User: The target is the bacterial pyocin large subunit: MSLGYFLRVGDSTTCGGKILIGDPTLQWYGVFAAREGDMVSCGNYPGIFKVSGGVAATFDEGQALAGSLDSFSSCPCQAKFIPTILDSYSKD
The starting nanobody, numbered sequentially like the target, is: QVQLQESGGGLVQPGGSLRLSCAASGRILSYDAMSWFRQAPGKEREFVATAISAGGTTFYADSVQGRFTVSRDNAKNTVYLQMNSLKPEDTAVYYCAIIRRSGSYDYDVYWGQGTQVTVSS

Folding the sequences together gives this model.
């Protein structure tokens, strides 16, 4: 059993990217939640990429929430996300 | 459609300041991300800063954190980038962008034409 953390707009990737936009209907401490399919920048490559993968059995307007154990950037780095909050979920 | 026009670029000495403006024509939605990107000569376009008006969220690339401040004026449909303590490595064309959710997995990105910032003595 592993502990994952939810992600928000502005959270970094391990490659220097940032989550650029999120869900205006759900906030963690005043900041929009990130979801699978939300846009993310990359610190190493030009362009705008997406959050790949979401937390199982979570949905927000048809998209799964992004989580530190379930999500990575679609950039060529396939970077992981660095959470900034302690709100968490269990992954078996 | 949204059209974007940047202004305020120019030549400045190291340590100086500039304020860029990005005026938007058309409707700006509360969940839009109004972002700044830059492209230095011979380099790729990189993220600089974002302001999202709902919730007051702003965030910055690590290279400009503490020196640049992004803000919005929703009444004027304008986003600003205050650039302080400028360095030669900040020399670039600065682009304004609006990132808008258009579907569950779809986003539209609207780009401005860019404004040149040159930091040199």
């Amino acid at each position: 059993m592993s502990l994952g953390y939810f992600l928000r707009v502005g959270d970094s990737t391990t490659c220097g990217g940032k989550i650029l936009i999120g869900d205006p209907t759900l906030q963690w401490y005043g900041v929009f939640a990130a979801r699978e399919g939300d846009m993310v920048s990359c610190g190493n490559y030009p362009g705008i990429f997406k959050v790949s993968g979401g937390v199982a059995a979570t949905f927000d307007e048809g998209q799964a929430l992004a989580g530190s154990l379930d999500s990575f950037s679609s950039c060529p780095c396939q970077a992981k996300f660095i959470p900034t909050i302690l709100d968490s979920y269990s992954k078996d | 459609q949204v059209q974007l026009q940047e202004s305020g670029g120019g030549l400045v000495q190291p340590g100086g300041s500039l304020r860029l403006s990005c005026a938007a024509s058309g409707r700006i939605l509360s969940y839009d991300a109004m972002s700044w990107f830059r492209q230095a000569p011979g380099k790729e376009r990189e993220f600089v800063a974002t302001a999202i008006s709902a919730g007051g969220t702003t965030f910055y690339a690590d290279s400009v954190q503490g020196r640049f401040t992004v803000s919005r004026d929703n009444a004027k449909n304008t986003v600003y980038l205050q650039m302080n303590s400028l360095k030669p490595e900040d020399t670039a064309v600065y682009y304004c962008a609006i990132i808008r959710r258009s579907g569950s997995y779809d986003y539209d990105v609207y780009w401005g034409q860019g404004t040149q910032v040159t930091v040199s003595s």

Expert: All structures and changes in binding discussed here come from computation, not measurement.

User: What does A33L, in the nanobody's CDR1, do?

Expert: Predicted binding is greatly reduced. A33 only grazes the target's L20 and I21, and with leucine there the model cannot place the nanobody reliably. The gap may be too tight for a larger side chain.

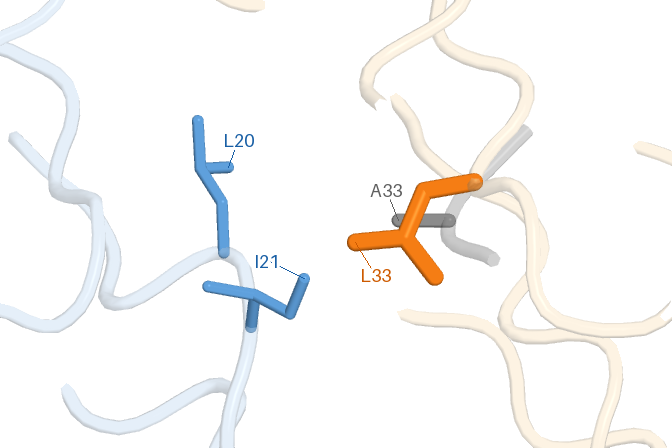
A33L beside the target's L20 and I21, with the old side chain gray, the new one orange and target residues blue. In every panel, a dashed line is a polar contact in that particular model; the discussion ignores those that don't recur across predictions.

User: What about F59D, in CDR2?

Expert: It ranks far worse than the baseline, still the starting design. F59 rests against the target's V9, G10, K18 and L20, while the mutant has no dependable binding mode. Aspartate probably suits this largely nonpolar patch poorly, despite the nearby lysine.

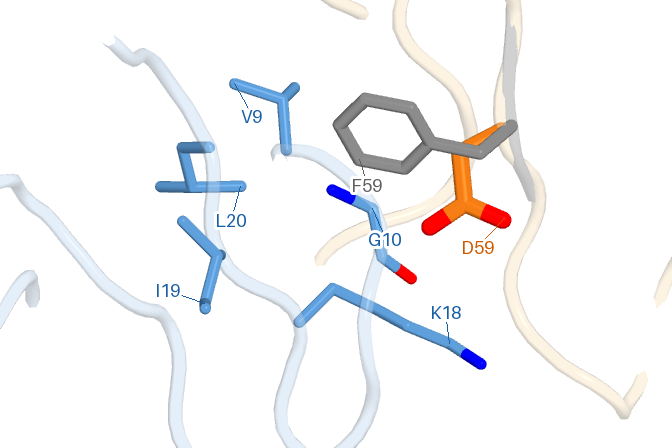
F59D laid onto the earlier design's pose, with target residues V9, G10, K18, I19 and L20.

User: And I99V together with R100Y, in CDR3?

Expert: The pair is computed to be strongly unfavorable. I99 lies against the target's L20 and I21, and R100 just brushes I21. One substitution trims a hydrophobic contact and the other replaces a charge with a ring, but the mutant's placement is uncertain and neither can be singled out.

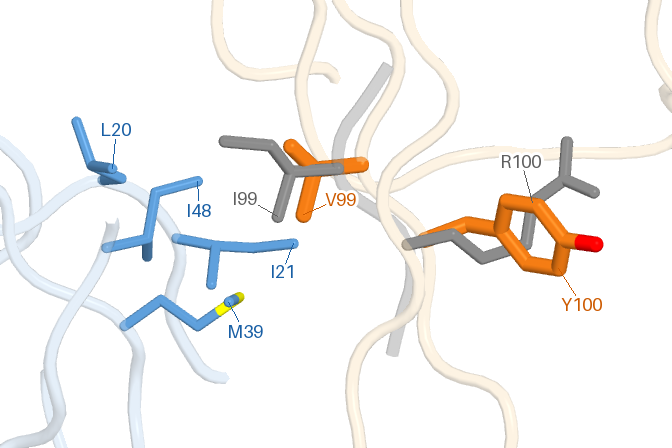
I99V and R100Y laid onto the earlier design's pose, with target residues L20, I21, M39 and I48.

User: How do A54G and T57M fare together in CDR2?

Expert: They rank far below the baseline. A54 makes only slight contact with the target's F32, as T57 does with G30 and V31. No reliable complex emerges. Glycine could loosen the loop, or methionine could fit badly, but such light contacts do not explain the size of the loss.

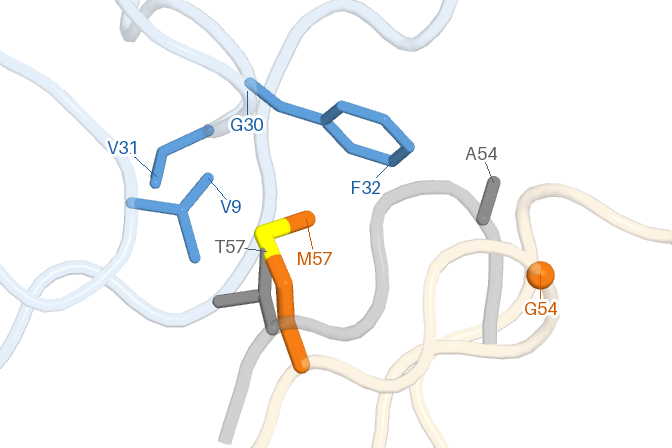
A54G and T57M near the target's V9, G30, V31 and F32.

User: What happens with Y31M, in CDR1?

Expert: It is predicted to be deleterious. Y31 leans on both P24 and F32 of the target, whereas methionine keeps only P24. A broad aromatic ring seems better able to span the two than a flexible chain.

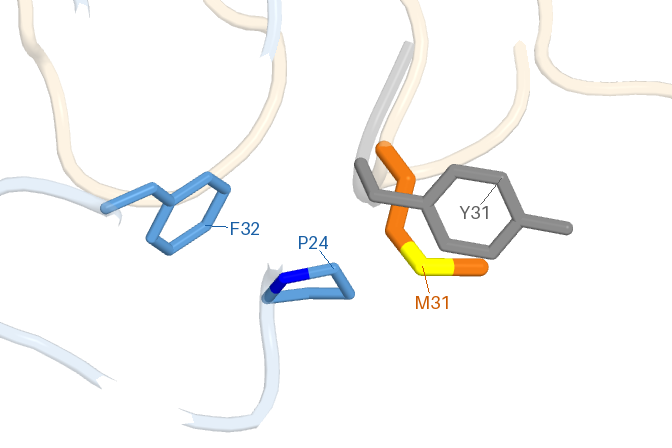
Y31M with the target's P24 and F32.

User: What does A33H do?

Expert: Predicted binding falls sharply. Alanine's light touch on the target's L20 and I21 gives way to an uncertain arrangement. Polar histidine and nonpolar leucine behave alike here, which suggests that bulk is the shared problem.

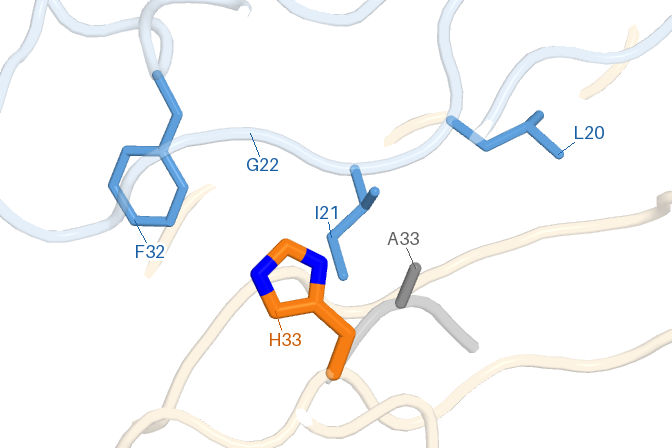
A33H near the target's L20, I21, G22 and F32.

User: How about F59L with Y105D?

Expert: This mutant ranks worse. It removes two aromatic rings: F59 from the target's patch around V9 and L20, and CDR3's Y105 from the target's E36, G37 and Q63. Y105 also has a backbone hydrogen bond to the target's K50. Aspartate might be repelled by E36, but the new geometry is unreliable and the two effects cannot be separated.

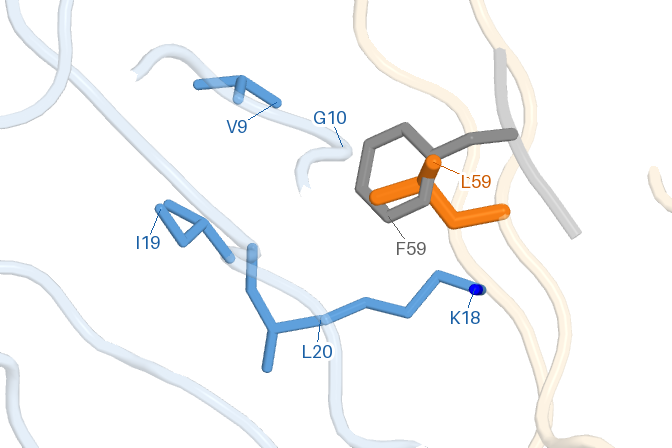
F59L with target residues V9, G10, K18, I19 and L20.

User: What about T57S?

Expert: It is computed to be highly unfavorable. Serine lacks just one methyl group of a threonine that hardly meets the target's G30 and V31, yet the model no longer settles on a binding mode. The contacts do not explain this, though threonine's branching may help shape the loop.

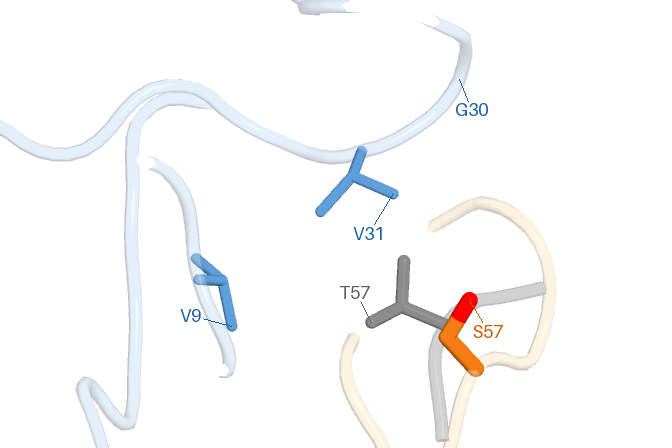
T57S near the target's V9, G30 and V31.

User: And F59Y?

Expert: Predicted binding is much reduced. Tyrosine keeps the ring that covers the target's V9, G10, K18 and L20, but yields no trustworthy complex. Its added hydroxyl may lack room or a hydrogen-bonding partner.

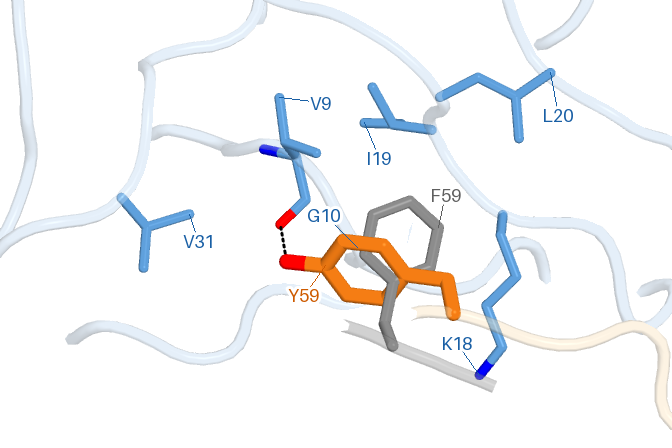
F59Y among target residues V9, G10, K18, I19, L20 and V31.

User: What does F59L do alone?

Expert: It ranks far worse, with the nanobody's position again unresolved. Leucine is hydrophobic but lacks phenylalanine's flat face, so alongside aspartate and tyrosine it suggests that the target's V9 and L20 patch selects for shape as well as nonpolar character. The contacts cannot say why the loss is milder with Y105D present.

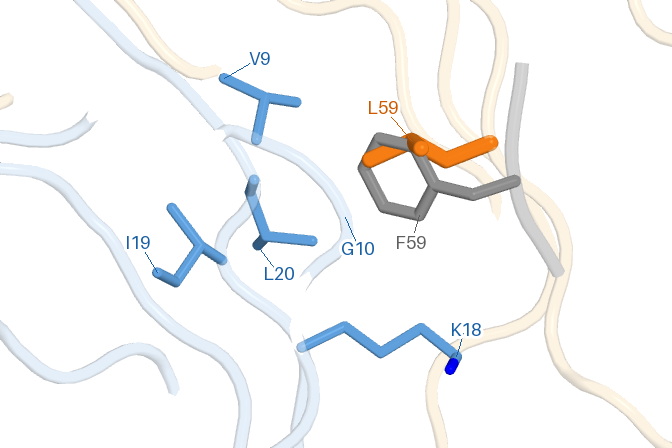
F59L against the target's V9, G10, K18, I19 and L20.

User: What if F59Y is combined with Y107D, in CDR3?

Expert: The combination is predicted to be strongly deleterious. Y107 sits against the target's I21, D38 and M39 and hydrogen-bonds to D38, so aspartate would remove that ring and bring two acids together. However, no firm placement emerges, and F59Y causes a large loss alone, so Y107D's share is unknown.

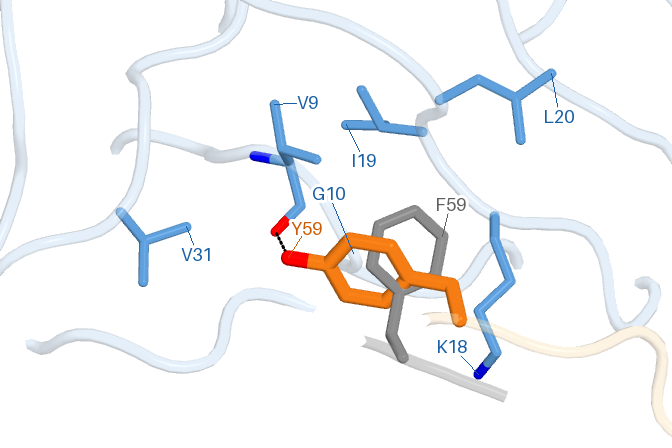
F59Y with target residues V9, G10, K18, I19, L20 and V31.

User: How do R100L and S104P, both in CDR3, compare?

Expert: Together they rank far worse. R100 skims the target's I21, and the backbone of S104 hydrogen-bonds to the target's Q63. Proline restricts the backbone and has no amide hydrogen, so it could disturb that bond. The mutant's binding mode is uncertain, though, and R100L could matter too.

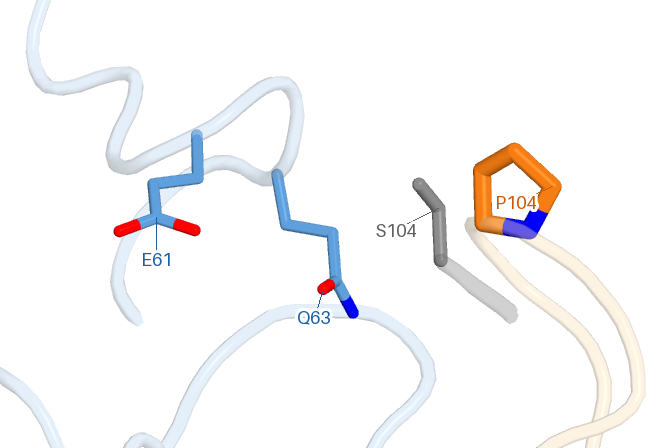
S104P near the target's E61 and Q63.

User: What about T57I with R101K?

Expert: Predicted binding is improved, and this mutant becomes the baseline. Where threonine made only glancing contact, I57 nestles against the target's V31 and F32, plausibly because it keeps the branching and adds nonpolar surface.

In CDR3, K101 gives up arginine's salt bridge to the target's D23. It remains near the target's positive R35, now lying against it, and hydrogen-bonds to Q63. Nearby, the nanobody's Y105 gains a hydrogen bond to E36 and loses its backbone bond to K50, while Y107 gains one to Q63. Neither substitution can take the credit alone.

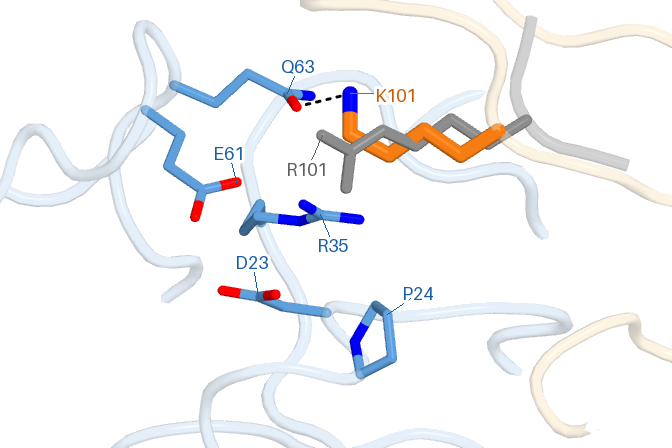
R101K with target residues D23, P24, R35, E61 and Q63.

User: What does A54L do on that baseline?

Expert: It is computed to be favorable and is carried forward. A54 already rests on the target's F32 in this background, and leucine probably covers more of that ring. The gain comes even though the nanobody's I99 loses contact with the target's L20, and the Y105 bond to E36 and the Y107 bond to Q63 disappear.

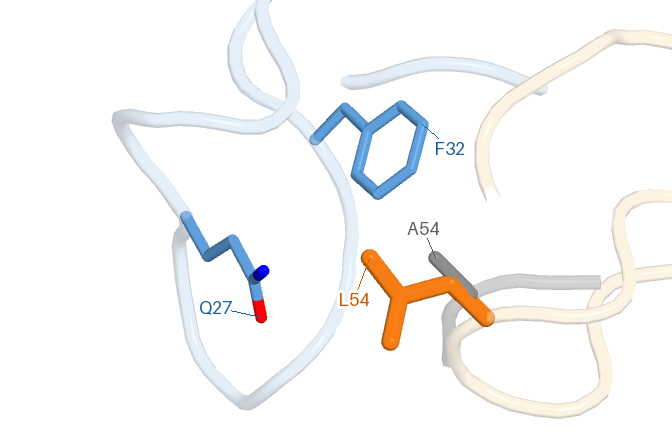
A54L beside the target's Q27 and F32.

User: And I99V without R100Y?

Expert: It ranks far worse, so isoleucine stays. Valine keeps the contact with the target's I21 and adds M39, while the nanobody's framework E46 comes away from the target's P46. The shorter side chain may shift how the nanobody sits, but these contacts hardly account for so large a drop.

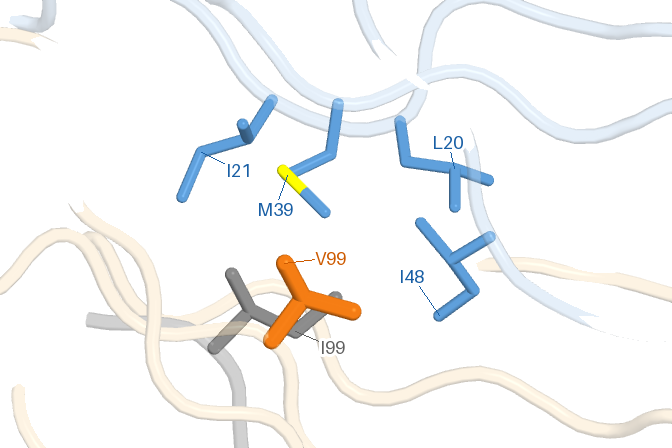
I99V with the target's L20, I21, M39 and I48.

User: What does K101V do?

Expert: It is predicted to be beneficial and is kept. Lysine holds a positive charge near the target's R35, whereas valine is uncharged and only brushes I21, G22 and R35. Relief of that repulsion is a likely reason. The nanobody's Y105 and Y107 also recover their hydrogen bonds to the target's E36 and Q63, respectively, and Y105 adds a backbone bond to Q63.

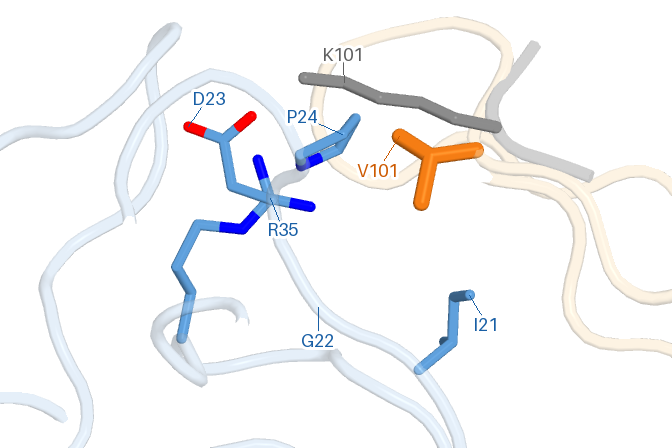
K101V near the target's I21, G22, D23, P24 and R35.

User: Which design ranks best overall?

Expert: The one carrying A54L, T57I and R101V, the last reached by way of lysine. It ranks far better than the start, and its interface is predicted with confidence: QVQLQESGGGLVQPGGSLRLSCAASGRILSYDAMSWFRQAPGKEREFVATAISLGGITFYADSVQGRFTVSRDNAKNTVYLQMNSLKPEDTAVYYCAIIRVSGSYDYDVYWGQGTQVTVSS

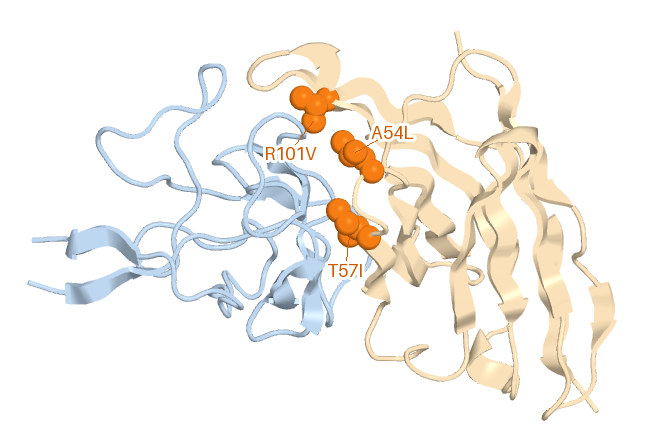
The final complex, with the target pale blue, the nanobody pale orange and side chains that differ from the start as orange spheres.

User: What does this target want from a binder?

Expert: The predictions favor nonpolar coverage of the target's F32, supplied by the nanobody's Y31, I52, L54 and I57. They favor phenylalanine at 59, against the target's V9, G10 and K18 to L20, and isoleucine at 99, against I21 and M39. At 101, a small uncharged side chain is preferred beside the target's R35.

The nanobody's Y105 and Y107 combine ring packing with hydrogen bonds along the target's E36 to M39 and Q63, although neither is varied alone. The framework also contributes in the model: F47 meets the target's K18, L20 and S41, D62 forms a salt bridge with K18, and F37 and W111 rest on I48.

On the nanobody, the predictions argue against bulk at 33, methionine at 31, serine at 57, valine at 99, a positive charge at 101, and aspartate, leucine or even tyrosine at 59.